The surface this antibody covers on the disintegrin domain of mouse ADAMTS15 (a disintegrin and metalloproteinase with thrombospondin motifs 15) has two main parts. One is a loop bearing a proline and two tyrosines, and the other is a short strand whose backbone is available for hydrogen bonding. The structures and outcomes described here are all computed predictions, and none has been checked by experiment.

The target sequence was: SKPITLPEDLPGTSYSLSQQCELAFGVGSKPCPYMQYCTKLWCTGKAKGQMVCQTRHFPWADGTSCGEGKFCLKGACVERHNPNKYRV

The starting antibody Fv was: VH: QVQLVQSGAEVKKPGASVKVSCKASGYTFTDSYIHWVRQAPGQGLEWMGYIDAKDGFANYHQNFKDRVTMTRDTSISTAYMELSRLRSDDTAVYYCARADAKKIDYGTFDPWGQGTTVTVSS VL: DIVMSQSPSSLSASVGDRVTITCKSSQSLYDPLKGKNRLAWYQQKPGKSPKLLIYWADKLESGVPDRFSGSGSGTDFTLTISSLQPEDFATYYCQQNLIPFTFGQGTKLEIK

Structure prediction before any mutation:
Amino acid sequence: SKPITLPEDLPGTSYSLSQQCELAFGVGSKPCPYMQYCTKLWCTGKAKGQMVCQTRHFPWADGTSCGEGKFCLKGACVERHNPNKYRV
Amino acid sequence: QVQLVQSGAEVKKPGASVKVSCKASGYTFTDSYIHWVRQAPGQGLEWMGYIDAKDGFANYHQNFKDRVTMTRDTSISTAYMELSRLRSDDTAVYYCARADAKKIDYGTFDPWGQGTTVTVSS
Amino acid sequence: DIVMSQSPSSLSASVGDRVTITCKSSQSLYDPLKGKNRLAWYQQKPGKSPKLLIYWADKLESGVPDRFSGSGSGTDFTLTISSLQPEDFATYYCQQNLIPFTFGQGTKLEIK
């Protein structure tokens, strides 16, 4: 079986929300305000000549930060596992 | 005093369009998002969308996305909401409301405009 | 959409009464980054636009009398008026402030 993927190996640790929006909708796309964390990525883009907020209905990238000690995984904000806590 | 003043009441026939204006004063207009919320007679509040006064980008509720356009003119500190293909169930009071861009994470509206009554009847 | 359910739909009360209005959301409104709940309360008098009372579930807006208070967390929230005054007879709405924004259906507070 594959080893467990750590948060630092996930795409959301390498790609900011702005970069995720640019990948989904093109250069200059920015994350929209008022989003729930992790569940759905909303980004600015042009539709019929107006800049609007839009989504492709996929979550924030796995590994994206959603609070102190927390990151996005499959659309949910979860606590980071720390295996060293159990060795002491 | 921070204030939003809306255009006057409108009477329209089904199939027509209406454009409501919302003039801001007492603050820097481009430091705000302008939200639009409507209220049918005897009913609750229904959020329609917002526009960023600075950049002009808009976010529309899915129920209105195909019929609503929100714009603004920063030179006169005014936001606009246009609703097309009106139906009788679009009869409502339409409010604009300010969200402070510096407190965007608060997600609250203060102040609200006085409301614009739009009546759609044949 | 996050559904907001208020109860009661209406109530009658006398000046001086303590009243409680509840609001339930279909999803948690807790914001783990801010450590706060994304809920606001508004007051609307007949023929007037809404007025903000409470933000972040329990923070009193400037200029609002301290007889108003908010409480709750997650999915269950309460607006309390500790000693009802004549000017408090109005309709009250809760609002969740994530896209798309949704409001409770309102609670009409009438004089007994």

Antibody residues are marked HC for the heavy chain or LC for the light chain and are numbered sequentially along each. In the starting model, target Tyr34 lay among HC His35, HC Tyr50, HC Ile104, LC Ile99 and LC Phe101. CDR-H2 ran alongside the target strand, where HC Ala58 paired backbone to backbone with target Met51 and Cys53, while CDR-L1 covered target Tyr37. This design served as the current lead until a variant outranked it.

The first trial combined HC glycine 107 to aspartate with LC isoleucine 99 to aspartate, and was predicted to bind worse. The glycine, in CDR-H3, had only grazed target Tyr34, whereas the isoleucine, in CDR-L3, had rested against it and shared a backbone hydrogen bond with it. The variant could not be placed reliably on the target. Carboxylates are costly to bury beside an aromatic ring, but this trial could not separate the two replacements.

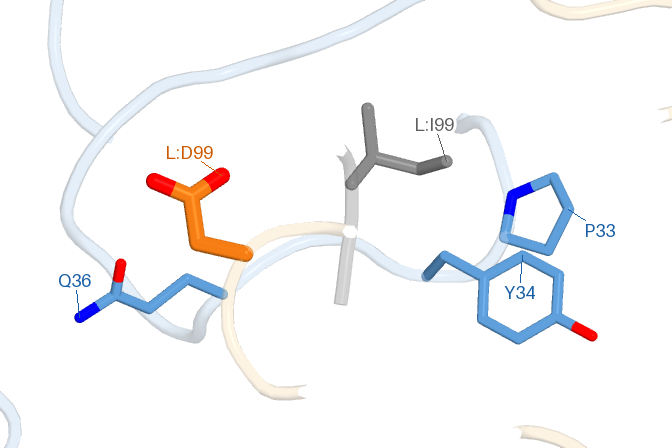
LC isoleucine 99 to aspartate, with the old side chain in gray, the new one in orange, and target Pro33, Tyr34 and Gln36 in blue. Only one of the repeated predictions is pictured each time, with dashes for its possible hydrogen bonds; the description keeps to bonds found in a majority of the models.

In trial 2, HC histidine 35 to phenylalanine was predicted to be tolerated, ranking about level with the current lead, and was not kept. This CDR-H1 position lost its hydrogen bond to target Tyr34 but still lay against it, and the backbone of HC Ile104 gained a hydrogen bond to the same tyrosine. A ring may be enough here, or the new bond may have offset the loss.

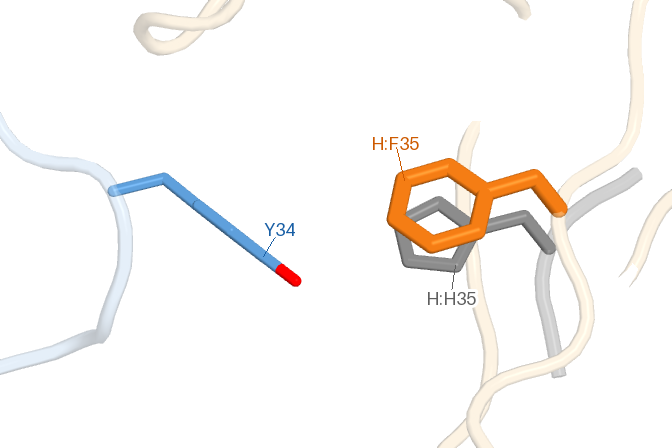
HC histidine 35 to phenylalanine, beside target Tyr34.

Trial 3, HC tyrosine 50 to lysine, came out behind in the prediction. The CDR-H2 tyrosine had leaned on target Pro33 and Tyr34, and with lysine no dependable binding arrangement emerged. A flexible, charged chain probably substitutes poorly for a broad aromatic face against those rings.

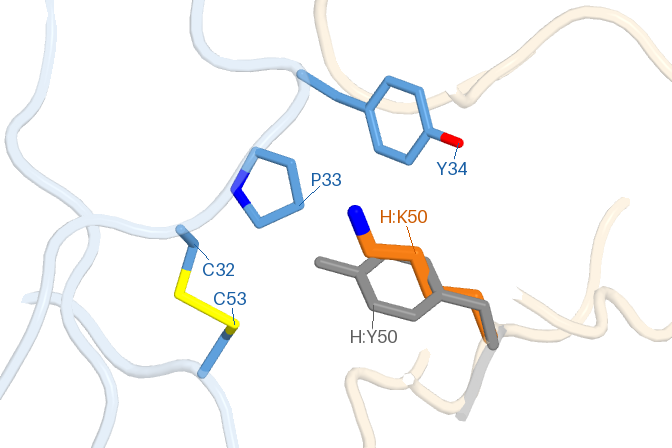
HC tyrosine 50 to lysine, overlaid on the earlier pose with target Cys32, Pro33, Tyr34 and Cys53.

Trial 4 paired HC histidine 35 to arginine with LC aspartate 31 to tyrosine, and the modelled interaction got weaker. The histidine had hydrogen-bonded to target Tyr34, and the CDR-L1 aspartate had touched target Tyr37. The new complex was too uncertain to interpret. Both replacements added bulk at the interface, and either could have been responsible.

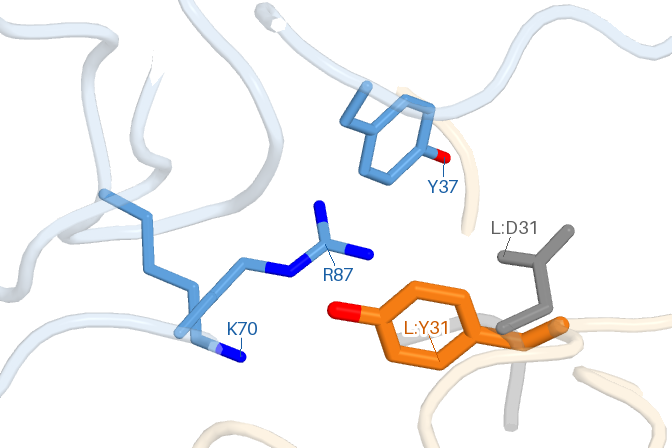
LC aspartate 31 to tyrosine, with target Tyr37, Lys70 and Arg87.

In trial 5, LC isoleucine 99 to aspartate on its own was predicted to be damaging. Where the isoleucine had fitted against target Tyr34, the aspartate left no well-defined complex. This half of the first trial was therefore sufficient to do harm, plausibly because it put a charge where nonpolar surface had been.

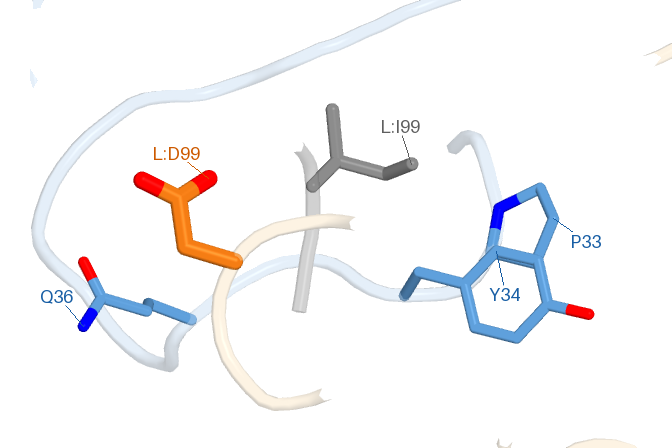
LC isoleucine 99 to aspartate, superimposed on the earlier pose with target Pro33, Tyr34 and Gln36.

With HC tyrosine 50 to arginine, in trial 6, the antibody was predicted to bind worse. As with lysine, its position on the target became uncertain. Arginine has a flat group that can stack on rings, yet it evidently did not replace the tyrosine against target Pro33 and Tyr34, which suggests that a positive charge is unwelcome there.

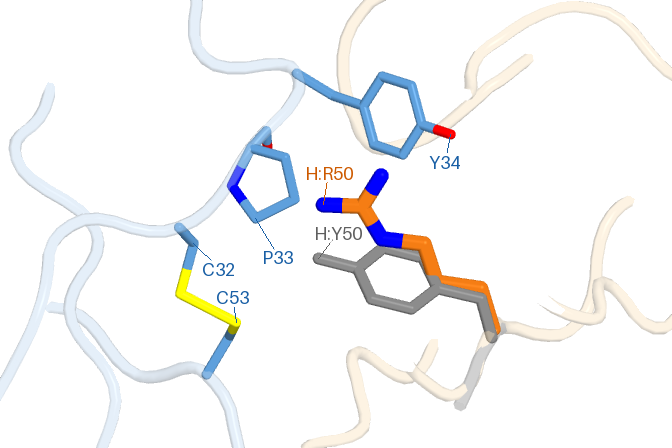
HC tyrosine 50 to arginine, overlaid on the earlier pose with target Cys32, Pro33, Tyr34 and Cys53.

Trial 7 changed LC isoleucine 99 to glycine, and the modelled interaction weakened. No trustworthy pose remained. Glycine carries no charge and could in principle still make the backbone hydrogen bond to target Tyr34, so the isoleucine side chain itself seemed to matter, through its packing or by steadying the loop.

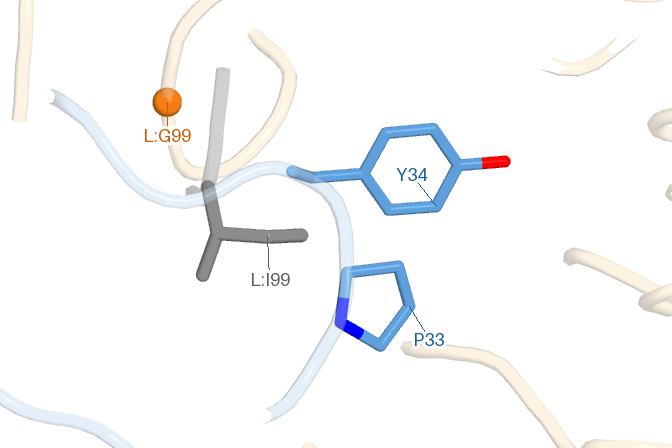
LC isoleucine 99 to glycine, set on the earlier pose beside target Pro33 and Tyr34.

Trial 8 joined HC glycine 107 to alanine with LC phenylalanine 101 to asparagine and fell behind in the prediction. The CDR-L3 phenylalanine had pressed against target Tyr34, which the glycine only brushed, and the variant's contacts could not be assigned with confidence. Losing the aromatic ring is a plausible cause, although crowding by the added methyl group cannot be excluded.

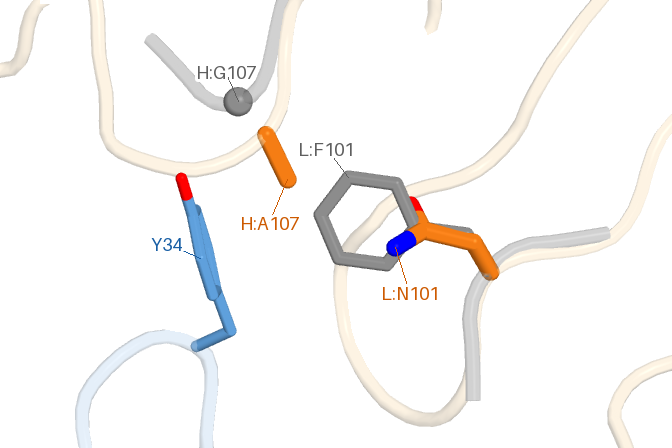
HC glycine 107 to alanine and LC phenylalanine 101 to asparagine, overlaid on the earlier pose with target Tyr34.

In trial 9, HC histidine 35 to phenylalanine together with HC asparagine 59 to isoleucine was predicted to be damaging. The original residues had contacted target Tyr34 and Cys53 respectively, and the variant had no reliable placement. Since the phenylalanine alone had been tolerated, suspicion fell on the isoleucine, next to the backbone pairing in CDR-H2, or on the combination.

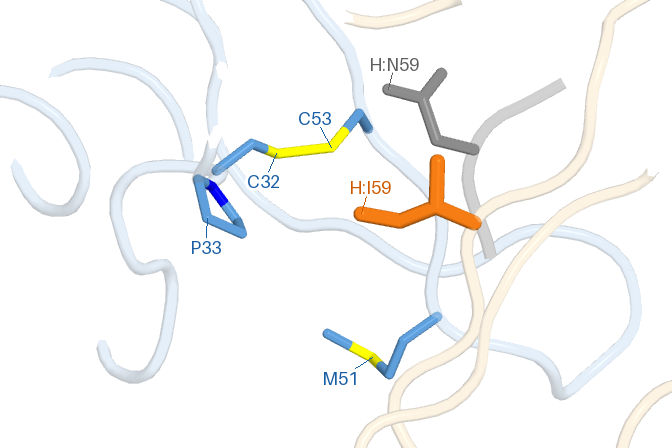
HC asparagine 59 to isoleucine, with target Cys32, Pro33, Met51 and Cys53.

Trial 10, HC isoleucine 104 to histidine, was predicted to bind better and became the current lead. The CDR-H3 isoleucine had touched target Pro33 and Tyr34, but the histidine made no persistent contact with the target. HC Phe57 exchanged its contacts with target Pro33 and Cys53 for target Gly45 and Val52, and HC Tyr60 lost its hydrogen bond to target Gln50. These contacts do not explain the gain.

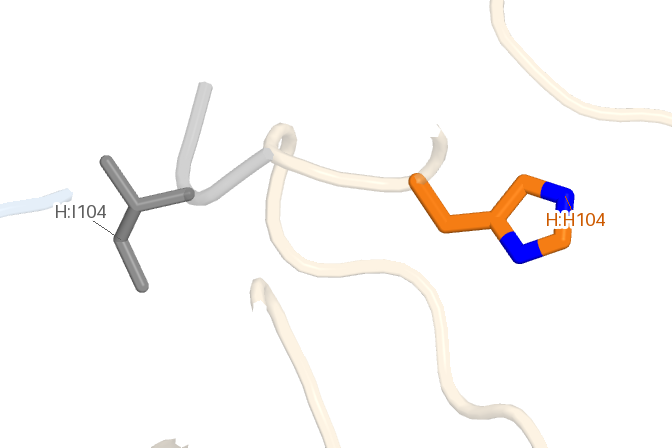
HC isoleucine 104 to histidine, with the old antibody laid onto the new pose and no target residue near enough to draw.

In trial 11, LC leucine 33 to tryptophan came out behind the new lead in the prediction. The CDR-L1 leucine had lain against target Tyr37 and Gly67. Tryptophan kept both and reached target Ser65 and Cys66, while HC Tyr60 regained its bond to target Gln50. The broader footprint brought no benefit, for reasons the contacts did not reveal.

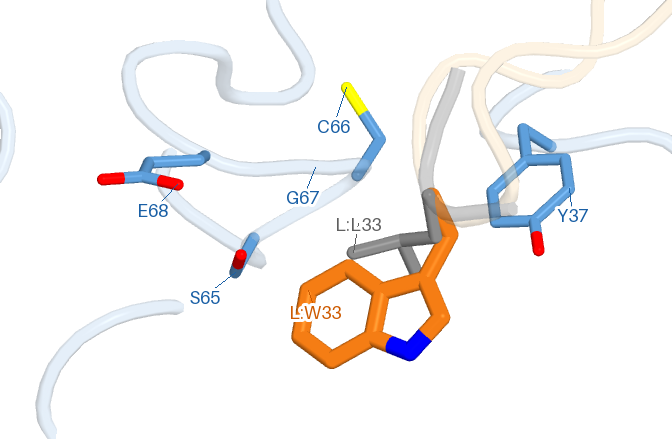
LC leucine 33 to tryptophan, with target Tyr37, Ser65, Cys66, Gly67 and Glu68.

Trial 12 changed LC asparagine 97 to tyrosine, and the modelled interaction got far weaker. The asparagine, in CDR-L3, had made only glancing contact with target Tyr34. With tyrosine there was no credible model of the complex, so the structural cause remained unknown.

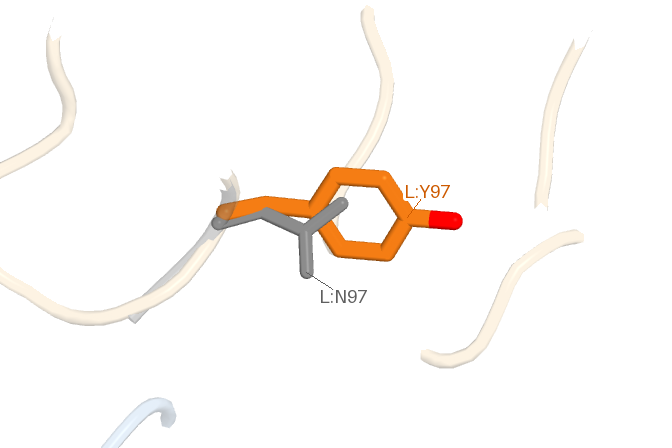
LC asparagine 97 to tyrosine, with no target residue close enough to be shown.

With LC leucine 33 to asparagine, trial 13 was predicted to bind much worse. The leucine's contacts with target Tyr37 and Gly67 gave way to an ill-defined complex. Asparagine is similar in size but polar, so this result and the tryptophan one together suggest a preference for a moderately sized hydrophobic side chain.

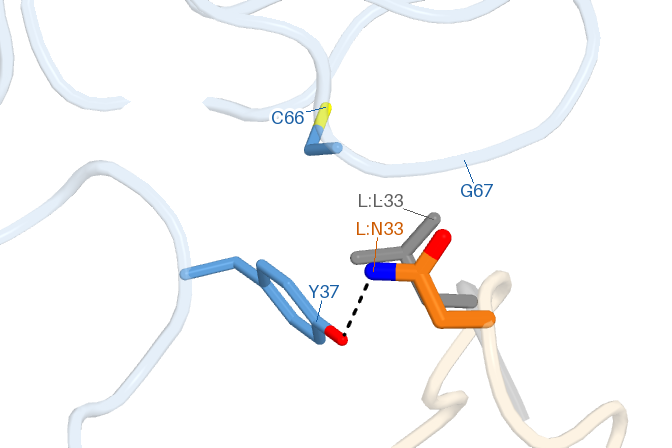
LC leucine 33 to asparagine, near target Tyr37, Cys66 and Gly67.

Trial 14 combined HC phenylalanine 57 to valine with HC aspartate 105 to proline and came out ahead in the prediction, so both entered the current lead. In CDR-H2, valine kept the contacts with target Thr44, Met51 and Val52 and gave up target Gly45. In CDR-H3, proline just reached target Tyr34, whereas the aspartate had made no lasting contact. In the framework, HC Tyr60 and the backbone of HC Met70 formed hydrogen bonds to target Gln50, and elsewhere LC Ile99 picked up target Met35. This trial alone could not divide the credit.

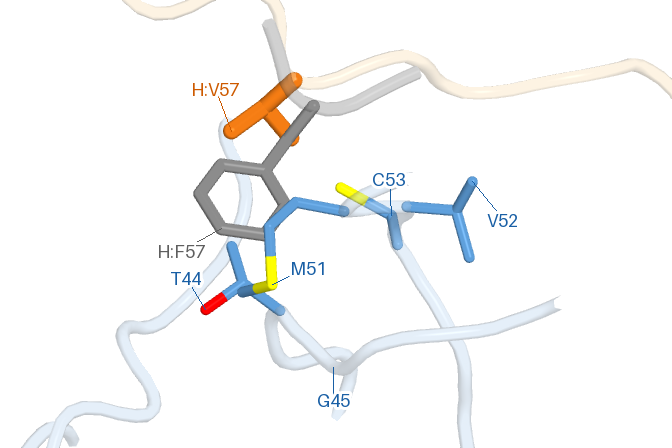
HC phenylalanine 57 to valine, with target Thr44, Gly45, Met51, Val52 and Cys53.

In trial 15, HC valine 57 to phenylalanine weakened the modelled interaction. The ring touched target Thr44 and Met51 but not Val52, and the framework hydrogen bonds to target Gln50 disappeared. Because HC Pro105 stayed in place, the valine was shown to contribute in its own right. Its compact, branched shape may let CDR-H2 settle better against the strand, although the starting design had made those same bonds with phenylalanine present.

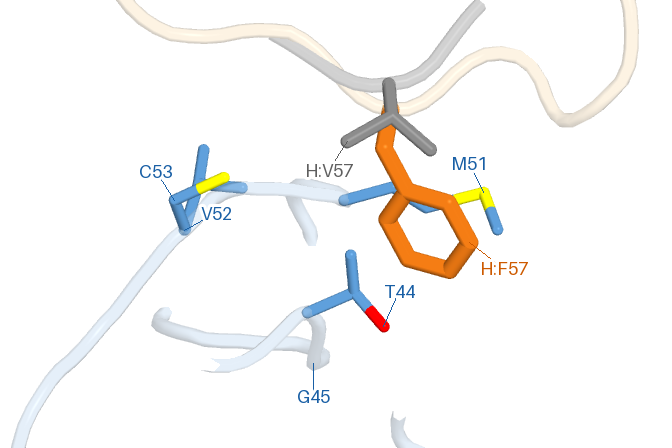
HC valine 57 to phenylalanine, with target Thr44, Gly45, Met51, Val52 and Cys53.

Trial 16, LC phenylalanine 101 to valine, was predicted to be damaging. The contact with target Tyr34 vanished with nothing stable in its place, and LC Ile99 lost target Met35. Valine is hydrophobic but was probably too short to reach the tyrosine, which agrees with the suspected cost of removing this ring in trial 8.

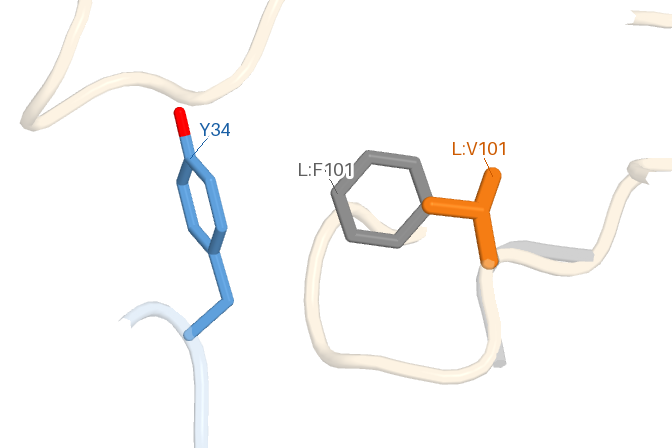
LC phenylalanine 101 to valine, beside target Tyr34.

Trial 17, LC asparagine 97 to tryptophan, was predicted to be advantageous and was carried into the current lead. Like the asparagine, the tryptophan only skimmed target Tyr34, and the differences appeared in CDR-L1. LC Arg38 gained hydrogen bonds to the backbone of target Tyr34 and Met35, LC Pro32 traded target Lys70 for Cys77, and LC Leu33 released target Cys66 and Gly67. The indole may have acted indirectly by adjusting the neighbouring loop. Aromatic bulk alone cannot be the reason, given how poorly tyrosine had fared here.

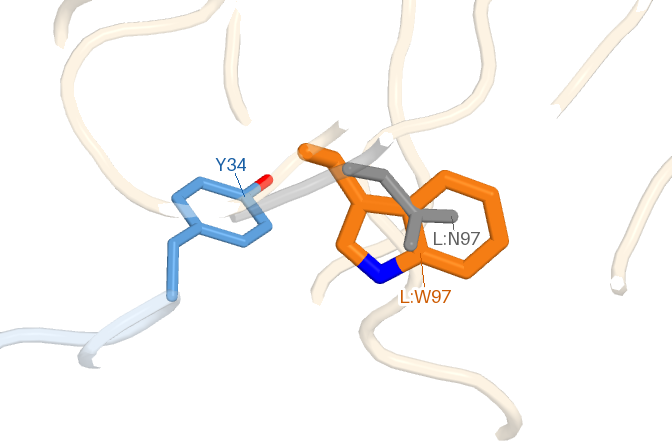
LC asparagine 97 to tryptophan, with target Tyr34.

In trial 18, LC isoleucine 99 to tryptophan was predicted to bind worse. The backbone hydrogen bond with target Tyr34 and the contact with target Trp42 survived, and the new residue's backbone also bonded to target Gln36. The packing against target Tyr34 was lost, however. Taken with aspartate and glycine, this suggests that the position needs a nonpolar side chain sized to fit that tyrosine.

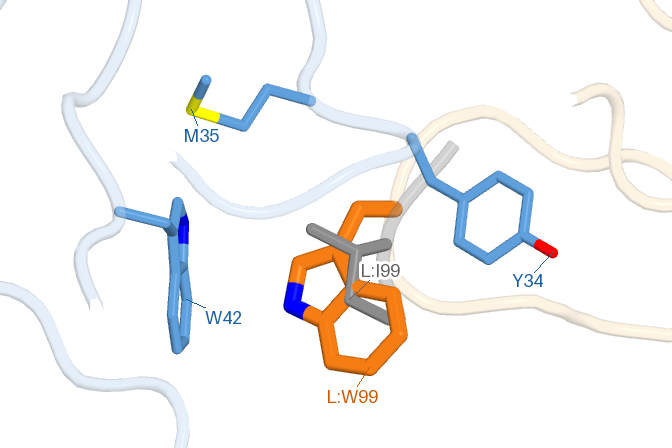
LC isoleucine 99 to tryptophan, with target Tyr34, Met35 and Trp42.

The best design overall was the one from trial 17, which had a confidently modelled interface and was predicted to bind far better than the start. It carried HC phenylalanine 57 to valine, HC isoleucine 104 to histidine, HC aspartate 105 to proline and LC asparagine 97 to tryptophan.

Its sequence was: VH: QVQLVQSGAEVKKPGASVKVSCKASGYTFTDSYIHWVRQAPGQGLEWMGYIDAKDGVANYHQNFKDRVTMTRDTSISTAYMELSRLRSDDTAVYYCARADAKKHPYGTFDPWGQGTTVTVSS VL: DIVMSQSPSSLSASVGDRVTITCKSSQSLYDPLKGKNRLAWYQQKPGKSPKLLIYWADKLESGVPDRFSGSGSGTDFTLTISSLQPEDFATYYCQQWLIPFTFGQGTKLEIK

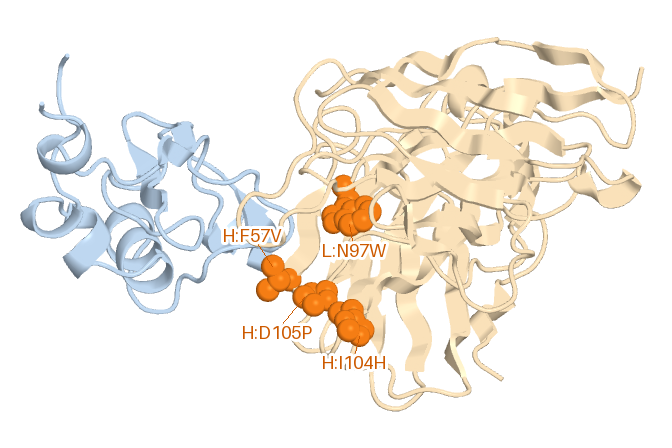
The whole final complex, with the target in pale blue, the antibody in pale orange and the side chains that differ from the start as orange spheres.

For this target, the predictions favor above all an aromatic and hydrophobic enclosure for its Tyr34, built from HC Tyr33, HC His35, HC Tyr50, LC Ile99 and LC Phe101. They favor keeping rings at HC 50 and LC 101, histidine or phenylalanine at HC 35, and a medium aliphatic side chain at LC 99. The backbone of the target loop is held by hydrogen bonds from LC Arg38 and the main chain of LC Ile99.

Along the target strand, they favor backbone pairing through HC Ala58, valine over phenylalanine at HC 57, and framework hydrogen bonds to target Gln50. Target Tyr37 is covered by LC Asp31, LC Pro32 and LC Leu33, with leucine preferred to the larger or more polar residues tried. HC His104 and LC Trp97 are favored despite little direct contact, while the separate value of HC Pro105 remains unsettled. The predictions argue against new charges around target Tyr34, shortening LC Ile99 or LC Phe101, placing tyrosine at LC 97, and adding bulk merely to touch more of the target.